Questions on a Minibinder for a Leifsonia Head-Tail Adaptor Protein

Our starting design is a 66-residue minibinder with three strands and a helix, and it lays its first strand alongside a strand of its target, a head-tail adaptor protein from an unclassified Leifsonia. Every structure and binding effect here comes from computation, with nothing measured.

Target sequence: MDATWLRSPEEPTWDRGGQTVYRVRLWARPPEPYTGWNLDDWEVTATAVTEVIAWAEQEAARLRGGRCEVFVQATDHGTLRDGTLAEQVHHIRVYGEPADTAATETVLTFRTE

Starting binder: NNNDEELSKIWDLKIIEYPLAGGLVDVEYWLRRRGRPPGLVRQPIVPTQEEPAAIADEIIAAAKAQ

Computed backbone of the complex, before any changes:
Amino acid sequence: MDATWLRSPEEPTWDRGGQTVYRVRLWARPPEPYTGWNLDDWEVTATAVTEVIAWAEQEAARLRGGRCEVFVQATDHGTLRDGTLAEQVHHIRVYGEPADTAATETVLTFRTE
Amino acid sequence: NNNDEELSKIWDLKIIEYPLAGGLVDVEYWLRRRGRPPGLVRQPIVPTQEEPAAIADEIIAAAKAQ
């Protein structure tokens, strides 16, 4: 971990005038004889990420083999070719990890033109 | 700047499949254009009977139609 003190702090852009939206994933083992994972998705609005993490851990602790992930929802704005503003929504994992499943990742690369 | 223009024509579609109970699969689709700071668009899709490859083809076709 590296930390740098900022002599001239700046206000965060996402905190202005609004609450923060989080995505919480709760993973649980299904009862026997089923295998795999149950997934439960939550949208959580809060002022402090530490509250969201505490809630997510508490809920996961009530689940069989429970695990949690916490994401921050971040919105970016861009300008389309016609000058219209467009929103792009991102989910950034800030806590936890997906259940240790045989999750399969495939990346397809393609070109426009 | 030709380098930025050429990179902006290249896209990555990431498909992440999470096996769920009952033989279901949760699938995430992450589409990004290269050559720019991140403007990733995550479009998580509710598990369906539709094949992930067919949905991926629709996403790619939509991106090419821009």

Binder W11, L13, I15 and E17 form a ladder of backbone hydrogen bonds with target F110, L108, T106 and T104. Binder W11, L31, I60, A63 and K64 gather around target F110, while binder E6, K14 and E28 form salt bridges with target R111, E105 and R25. All substitutions are in the binder, and each variant faces the incumbent, the best design so far.

1. In the helix, A56 grazes target L108 and A63 rests against target F110. Does A56L with A63L confer improved recognition of the target? Result: No, predicted recognition worsens, and the starting design stays. The variant cannot be placed reliably, so its contacts are unknown. Perhaps the helix lies too close to the target to fit one or both leucines.

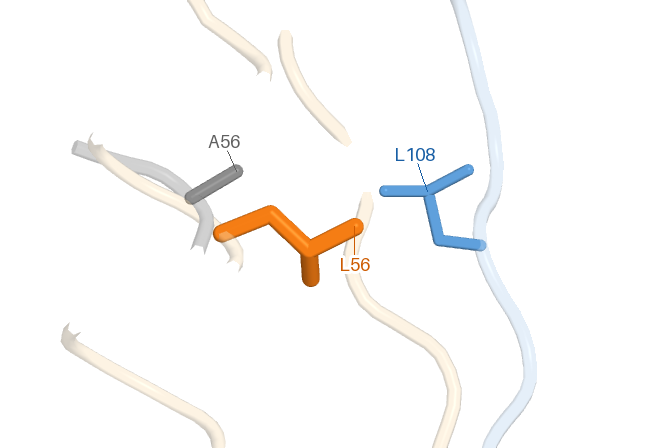
A56L near target L108, with the variant overlaid on the earlier pose, the old side chain in gray, the new in orange and the target in blue. These views use one predicted model apiece and draw its polar contacts as dashes; the discussion ignores those that don't recur across predictions.

2. D26, on the second strand, touches target L39, and loop residue R34 brushes target T109. So if I introduce D26Y and R34Q, does binding go down? Result: No, predicted binding holds about steady, and neither is kept. Y26 lies against target L39 and R25, hydrogen bonding to the latter, and binder L20 also reaches L39. These gains may merely offset removing a negative charge near an arginine.

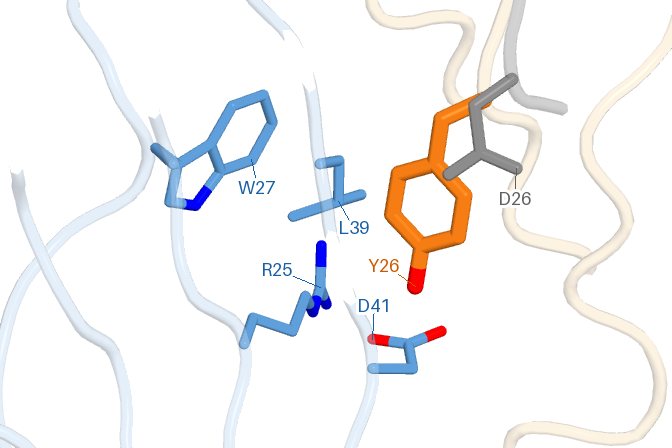
D26Y among target R25, W27, L39 and D41.

3. L7, in the opening loop, has no lasting contact with the target. Does L7E strengthen or weaken the complex? Result: It does neither in the model, and the incumbent remains. The glutamate finds no partner either, which probably explains why exchanging a greasy side chain for a charged one matters so little.

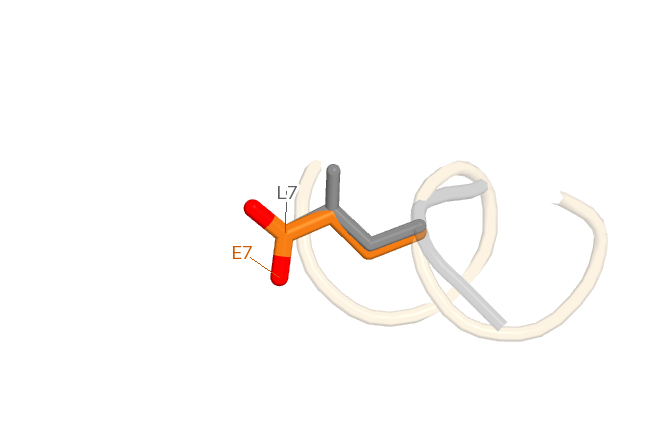
L7E, with the old binder overlaid on the new pose and no target residue near enough to draw.

4. L13, on the first strand, meets target L108 through both its side chain and its backbone. Is L13P expected to increase affinity for the target? Result: No; a large decrease is expected, and the variant is dropped. No dependable binding arrangement emerges. Proline lacks an amide hydrogen and fits poorly within a paired strand, so it likely breaks the ladder.

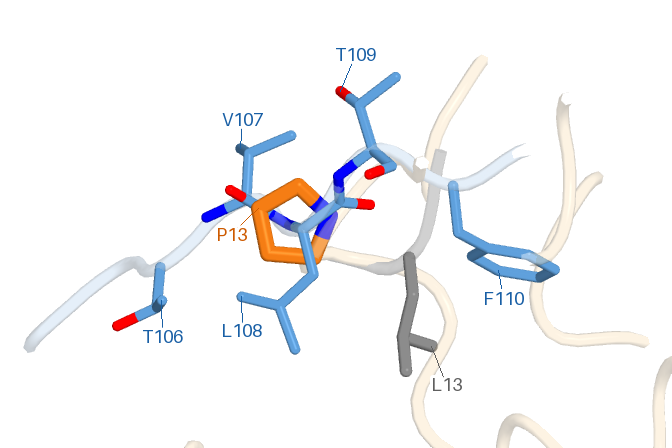
L13P beside target T106 through F110, with the variant overlaid on the earlier pose.

5. At the entrance to the third strand, P38 skims target H90, and G39 skims target Q88 and H90. How would you rate P38I with G39R: helps, hurts, or neutral? Result: Neutral, by prediction, so neither carries forward. R39 leans on target Q88 and hydrogen bonds to it, while I38 makes no persistent contact. The new bond may only repay the cost of immobilizing a flexible arginine.

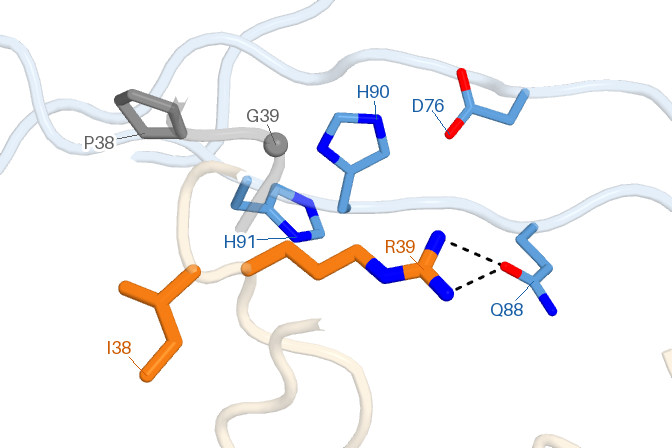
G39R and P38I near target D76, Q88, H90 and H91, with the old binder overlaid on the new pose.

6. I15 pairs its backbone with target T106, midway along the first strand. Would the I15K variant outcompete the incumbent for the target? Result: No, it is predicted to lose and is set aside. Its position on the target becomes uncertain. Lysine can make the same backbone bonds, so the loss may reflect isoleucine's stronger preference for strands and its hydrophobic bulk.

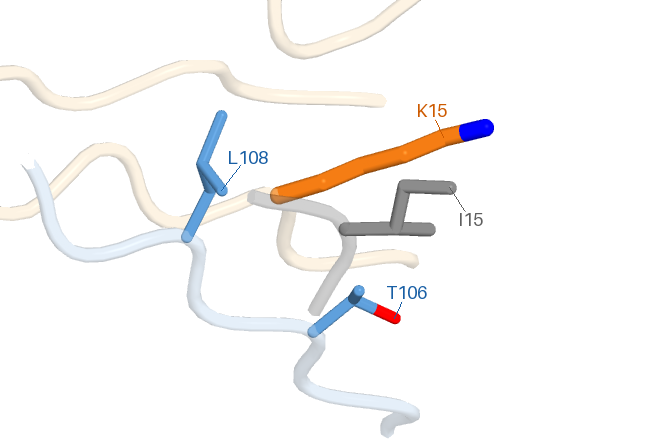
I15K beside target T106 and L108.

7. Farther along that strand, Y18 sits against target W27 and A103. Does Y18R confer improved recognition of the target? Result: Yes, predicted recognition improves, and this variant becomes the incumbent. R18 lies against target W27, P98 and T101. Binder W30 now meets target R93 and binder L40 pairs its backbone with target H91, though binder K14 loses its salt bridge. Arginine on tryptophan suggests a cation-pi attraction, which, with the added contacts, may outweigh repulsion from nearby target R25 and R93.

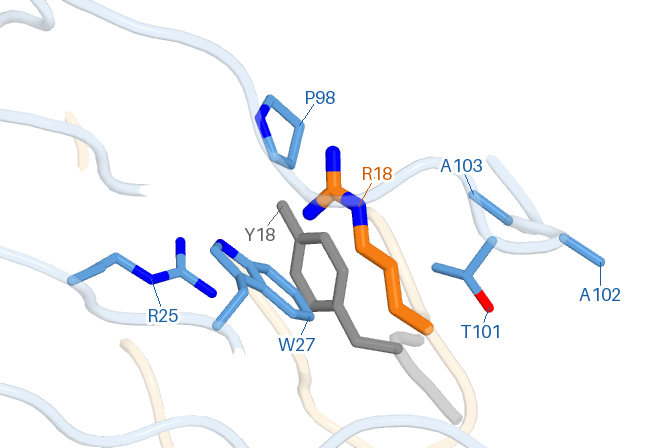
Y18R among target R25, W27, P98, T101, A102 and A103.

8. Loop residue W11 touches and hydrogen bonds with target F110 and T112, whereas P44, on the third strand, has no regular partner. So if I introduce W11P and P44R, does binding go down? Result: No, predicted binding goes up sharply, and both are kept. P11 retains the backbone bond and packing with target F110, and R44 forms a salt bridge with target E10. Binder L20 gains target W27, while binder E6 and K9 let go of target R111. The new charge pair and a stiffer loop could both contribute.

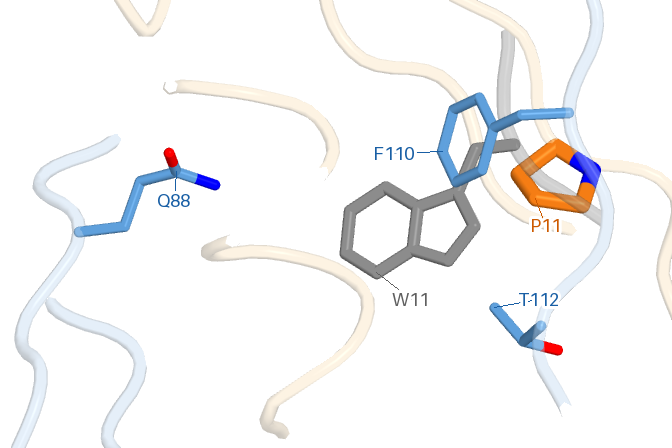
W11P with target Q88, F110 and T112.

9. D26 still touches target L39, and R44 now pairs with target E10. Does D26Y with R44N strengthen or weaken the complex? Result: It weakens the modelled complex, so the incumbent stands. Y26 contacts target R25, W27 and L39, but N44 is unengaged, and binder Q43 and I45 slip off target P9. Since D26Y was part of a neutral pair earlier, the lost salt bridge is the likelier cause.

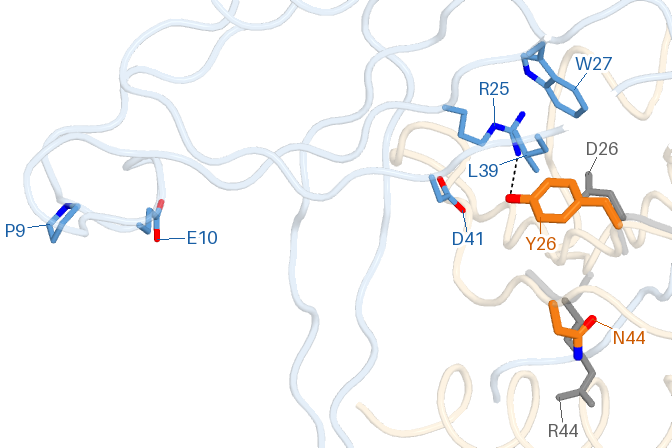
D26Y and R44N with target P9, E10, R25, W27, L39 and D41.

10. D4, near the binder's amino terminus, makes no sustained contact with the target. Is D4E expected to increase affinity? Result: No; essentially no change is expected, and D4 stays. Glutamate keeps the charge and is equally unengaged, so its extra length presumably has nothing to act on.

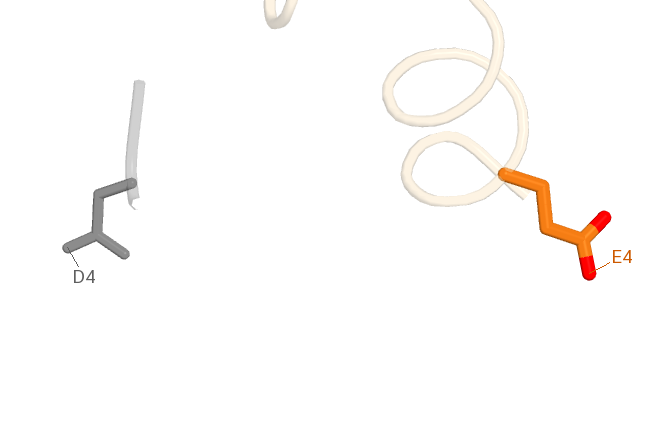
D4E, with the old binder overlaid on the new pose and no target residue within drawing range.

11. L40 nestles against target F71 and H91 and shares a backbone bond with H91, while A63 adjoins target F110. How would you rate L40Y with A63S: helps, hurts, or neutral? Result: It hurts predicted binding badly, and both are discarded. The model finds no convincing fit. Tyrosine may be too large for the leucine's niche, and serine may be too polar beside a phenyl ring, but we cannot separate the two.

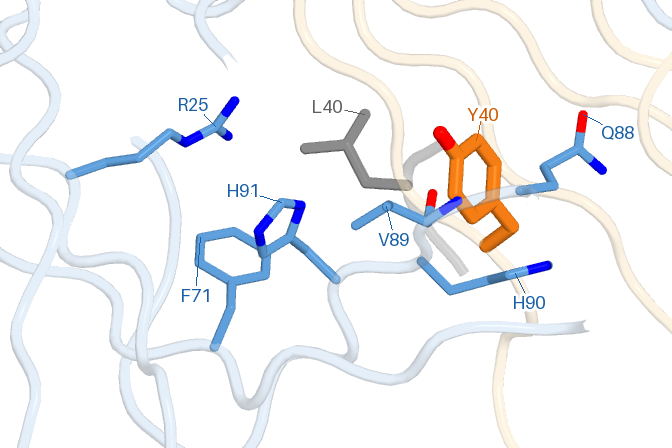
L40Y near target R25, F71 and Q88 through H91, with the variant overlaid on the earlier pose.

12. L13 pairs its backbone with target L108, and R42, on the third strand, only just reaches target E10. Would a variant with L13R and R42H outcompete the incumbent? Result: No, it is predicted to lose heavily and goes no further. R13 keeps the backbone bond and lies against target L108, but H42 has no stable contact and binder P11 detaches from target F110. A charge in this hydrophobic stretch may unsettle the end of the ladder, and attraction to target E10 may fade too.

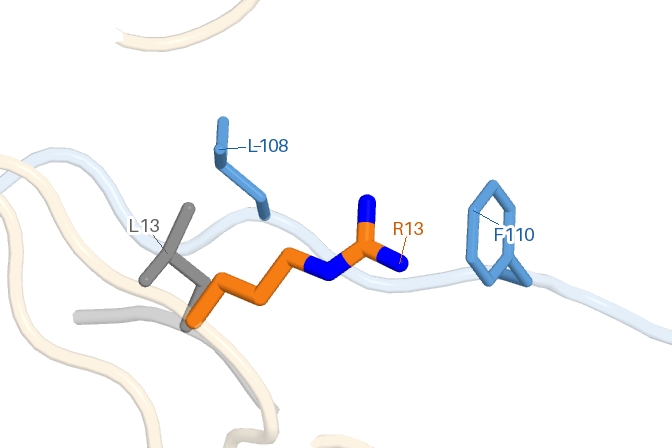
L13R beside target L108 and F110.

13. P11 holds target F110 by packing and a backbone bond, and L20, on the first strand, rests on target W27 and L39. Does P11L with L20E confer improved recognition of the target? Result: No, computed recognition worsens greatly, and the incumbent holds. There is no trustworthy structure to inspect. Pressing a carboxylate onto a hydrophobic patch is probably costly, and losing proline's rigidity could add to the damage.

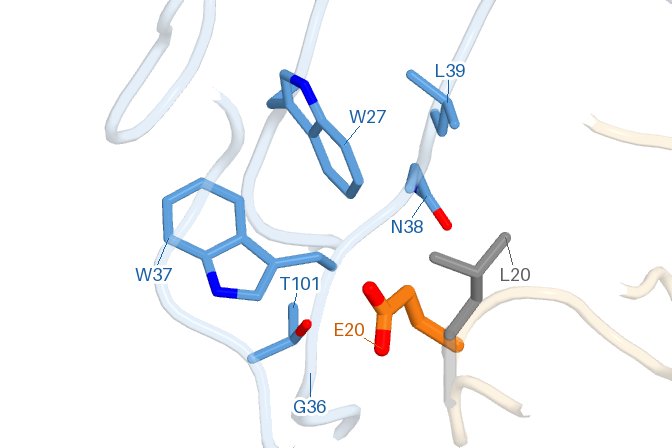
L20E near target W27, G36 through L39 and T101, with the variant overlaid on the earlier pose.

14. L7 still lacks a regular partner, and E17 bonds to target T104 backbone to backbone. So if I introduce L7E and E17R, does binding go down? Result: No, it is predicted to go up, and both join the incumbent. E7 remains free, R17 keeps the same bond, and binder I45 loses touch with target L39, so the contacts do not explain the gain. L7E alone was neutral, which points toward E17R, although that test used an earlier design.

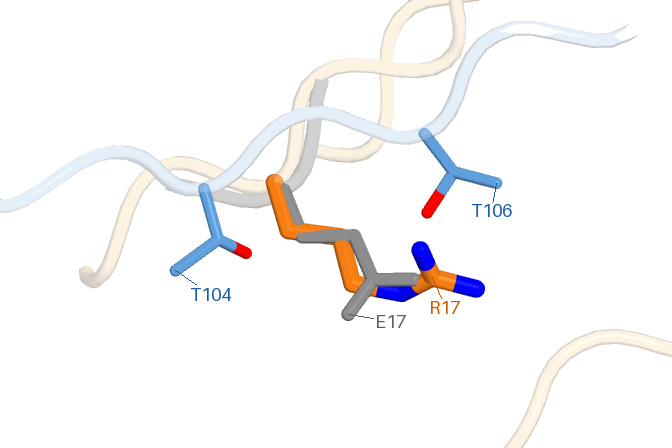
E17R beside target T104 and T106.

15. At the helix's end, A65 touches target L80, while Q66 meets target D76 and hydrogen bonds to the backbone of target H77. Does A65L with Q66W strengthen or weaken the complex? Result: It weakens the predicted complex, and neither is retained. L65 still touches target L80, and W66 spreads over target D76 to G78 and A86 to Q88. However, the hydrogen bond disappears and binder V41 leaves target Q88. This largely polar surface may offer a big aromatic ring little reward.

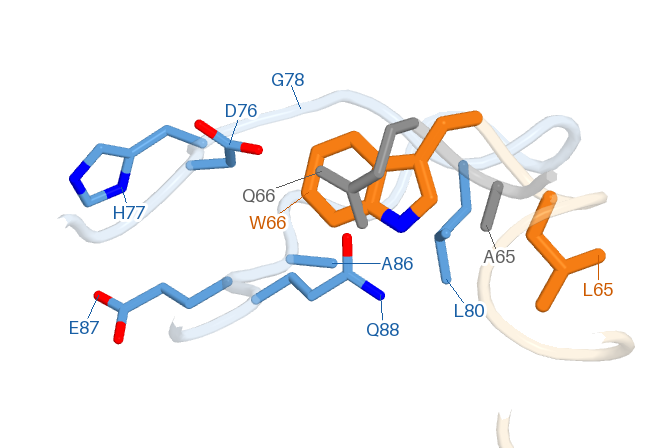
Q66W and A65L among target D76, H77, G78, L80 and A86 through Q88.

16. R32, on the second strand, lightly contacts target V107, and A62, in the helix, sits against target Q88. Is R32L with A62L expected to increase affinity? Result: No; a steep decrease is expected, leaving the incumbent in place. Neither leucine settles on the target, and binder P11 loses its hold on target F110, which binder I10 now touches. Extra bulk at position 62 may disturb the fit, though R32L could share the blame.

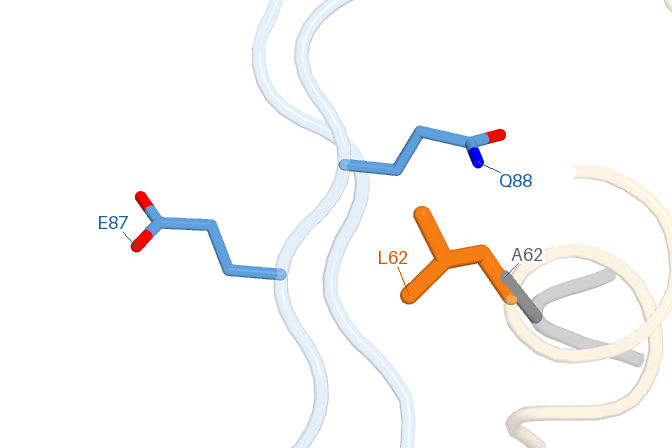
A62L beside target E87 and Q88.

17. I59, also in the helix, uses its backbone to hydrogen bond with target Q88. How would you rate I59Q: helps, hurts, or neutral? Result: It hurts severely in the prediction, so isoleucine stays. Q59 lies against target L108 and lacks the bond to Q88, and binder Q66 no longer rests on target D76. Since a side chain swap undoes a backbone contact, the isoleucine may serve to hold the helix in position.

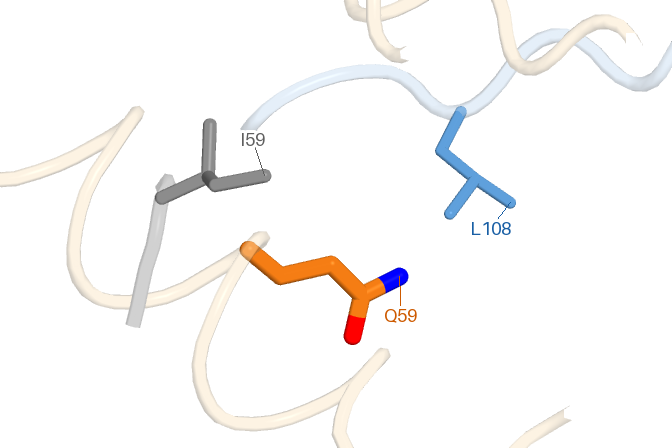
I59Q near target L108, with the old binder overlaid on the new pose.

18. A21, on the first strand, touches target P30 and pairs its backbone with target W37, while Q66 engages target D76 and H77. Would a variant with A21S and Q66N outcompete the incumbent? Result: Plausibly not; they look evenly matched in the model, and the incumbent is kept. S21 adds hydrogen bonds to target W37 and N38 but gives up P30, and the shorter N66 scarcely reaches the target. Gains and losses may cancel.

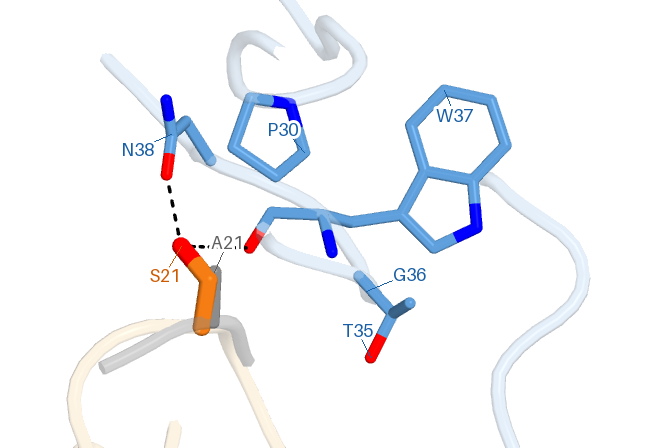
A21S among target P30, T35, G36, W37 and N38.

19. P11 and L40 each combine packing with a backbone bond, to target F110 and H91 respectively, and L40 also touches target F71. Does P11Y with L40H confer improved recognition of the target? Result: No, predicted recognition is far poorer, and neither is adopted. Y11 keeps its grip on target F110 and adds T112, but H40 trades target F71 and H91 for H90, and the binder shifts. Losing the leucine anchor seems the likelier cause, though neither substitution is tested alone.

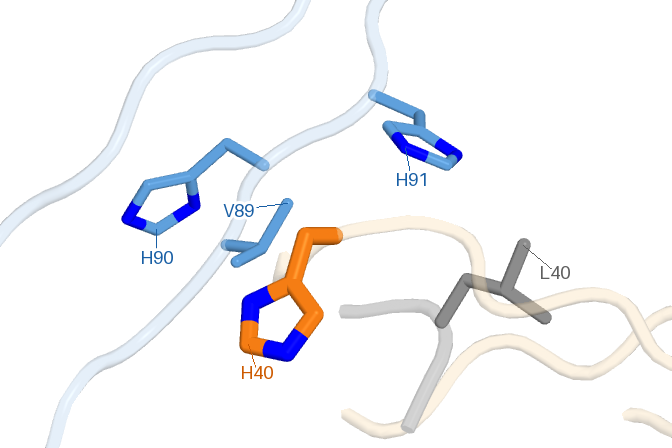
L40H near target V89, H90 and H91, with the old binder overlaid on the new pose.

The best design overall is variant 14, which carries L7E, W11P, E17R, Y18R and P44R. It is predicted to bind far better than the start, and its interface is modelled with confidence.

Final binder: NNNDEEESKIPDLKIIRRPLAGGLVDVEYWLRRRGRPPGLVRQRIVPTQEEPAAIADEIIAAAKAQ

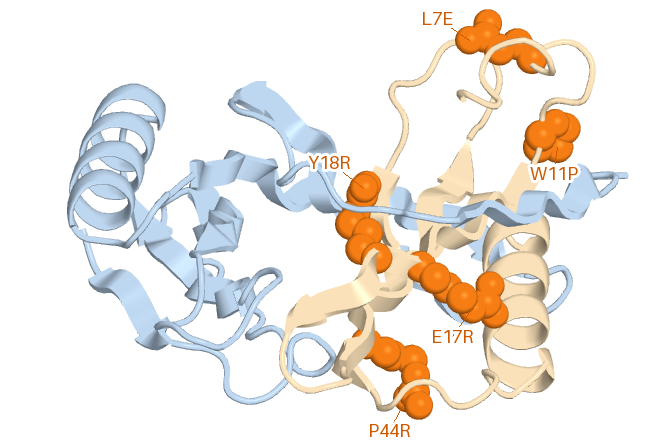
The whole final complex, with the target in pale blue, the binder in pale orange and side chains that differ from the start as orange spheres.

So what does this target want from a binder? The predictions favor, first, an unbroken backbone pairing with target T104 through F110, supported by hydrophobic, strand-compatible residues at binder positions 13 and 15. Proline suits the loop at position 11 but is very costly within the strand at 13. Around target F110, the favored design places P11, L31, I60, A63 and K64, and its helix keeps a hydrophobic I59 and small residues at 56, 62 and 63, though those alanines were only changed in paired substitutions.

They also favor hydrophobic anchors with charged partners around them. Binder L20 covers target W27 and L39, and binder L40 covers target F71 and H91. Arginine is preferred to tyrosine at position 18, against target W27. Binder R44 pairs with target E10, binder D26 and E28 with target R25, and binder R33 and R36 with target D76. Arginine at 17 accompanies a gain whose cause is unclear.

The predictions disfavor variants that put charged or polar groups at the hydrophobic positions, crowd the helix with larger side chains, or give up the salt bridge from position 44. Additional contacts alone, as several of these variants show, are no assurance of better predicted binding.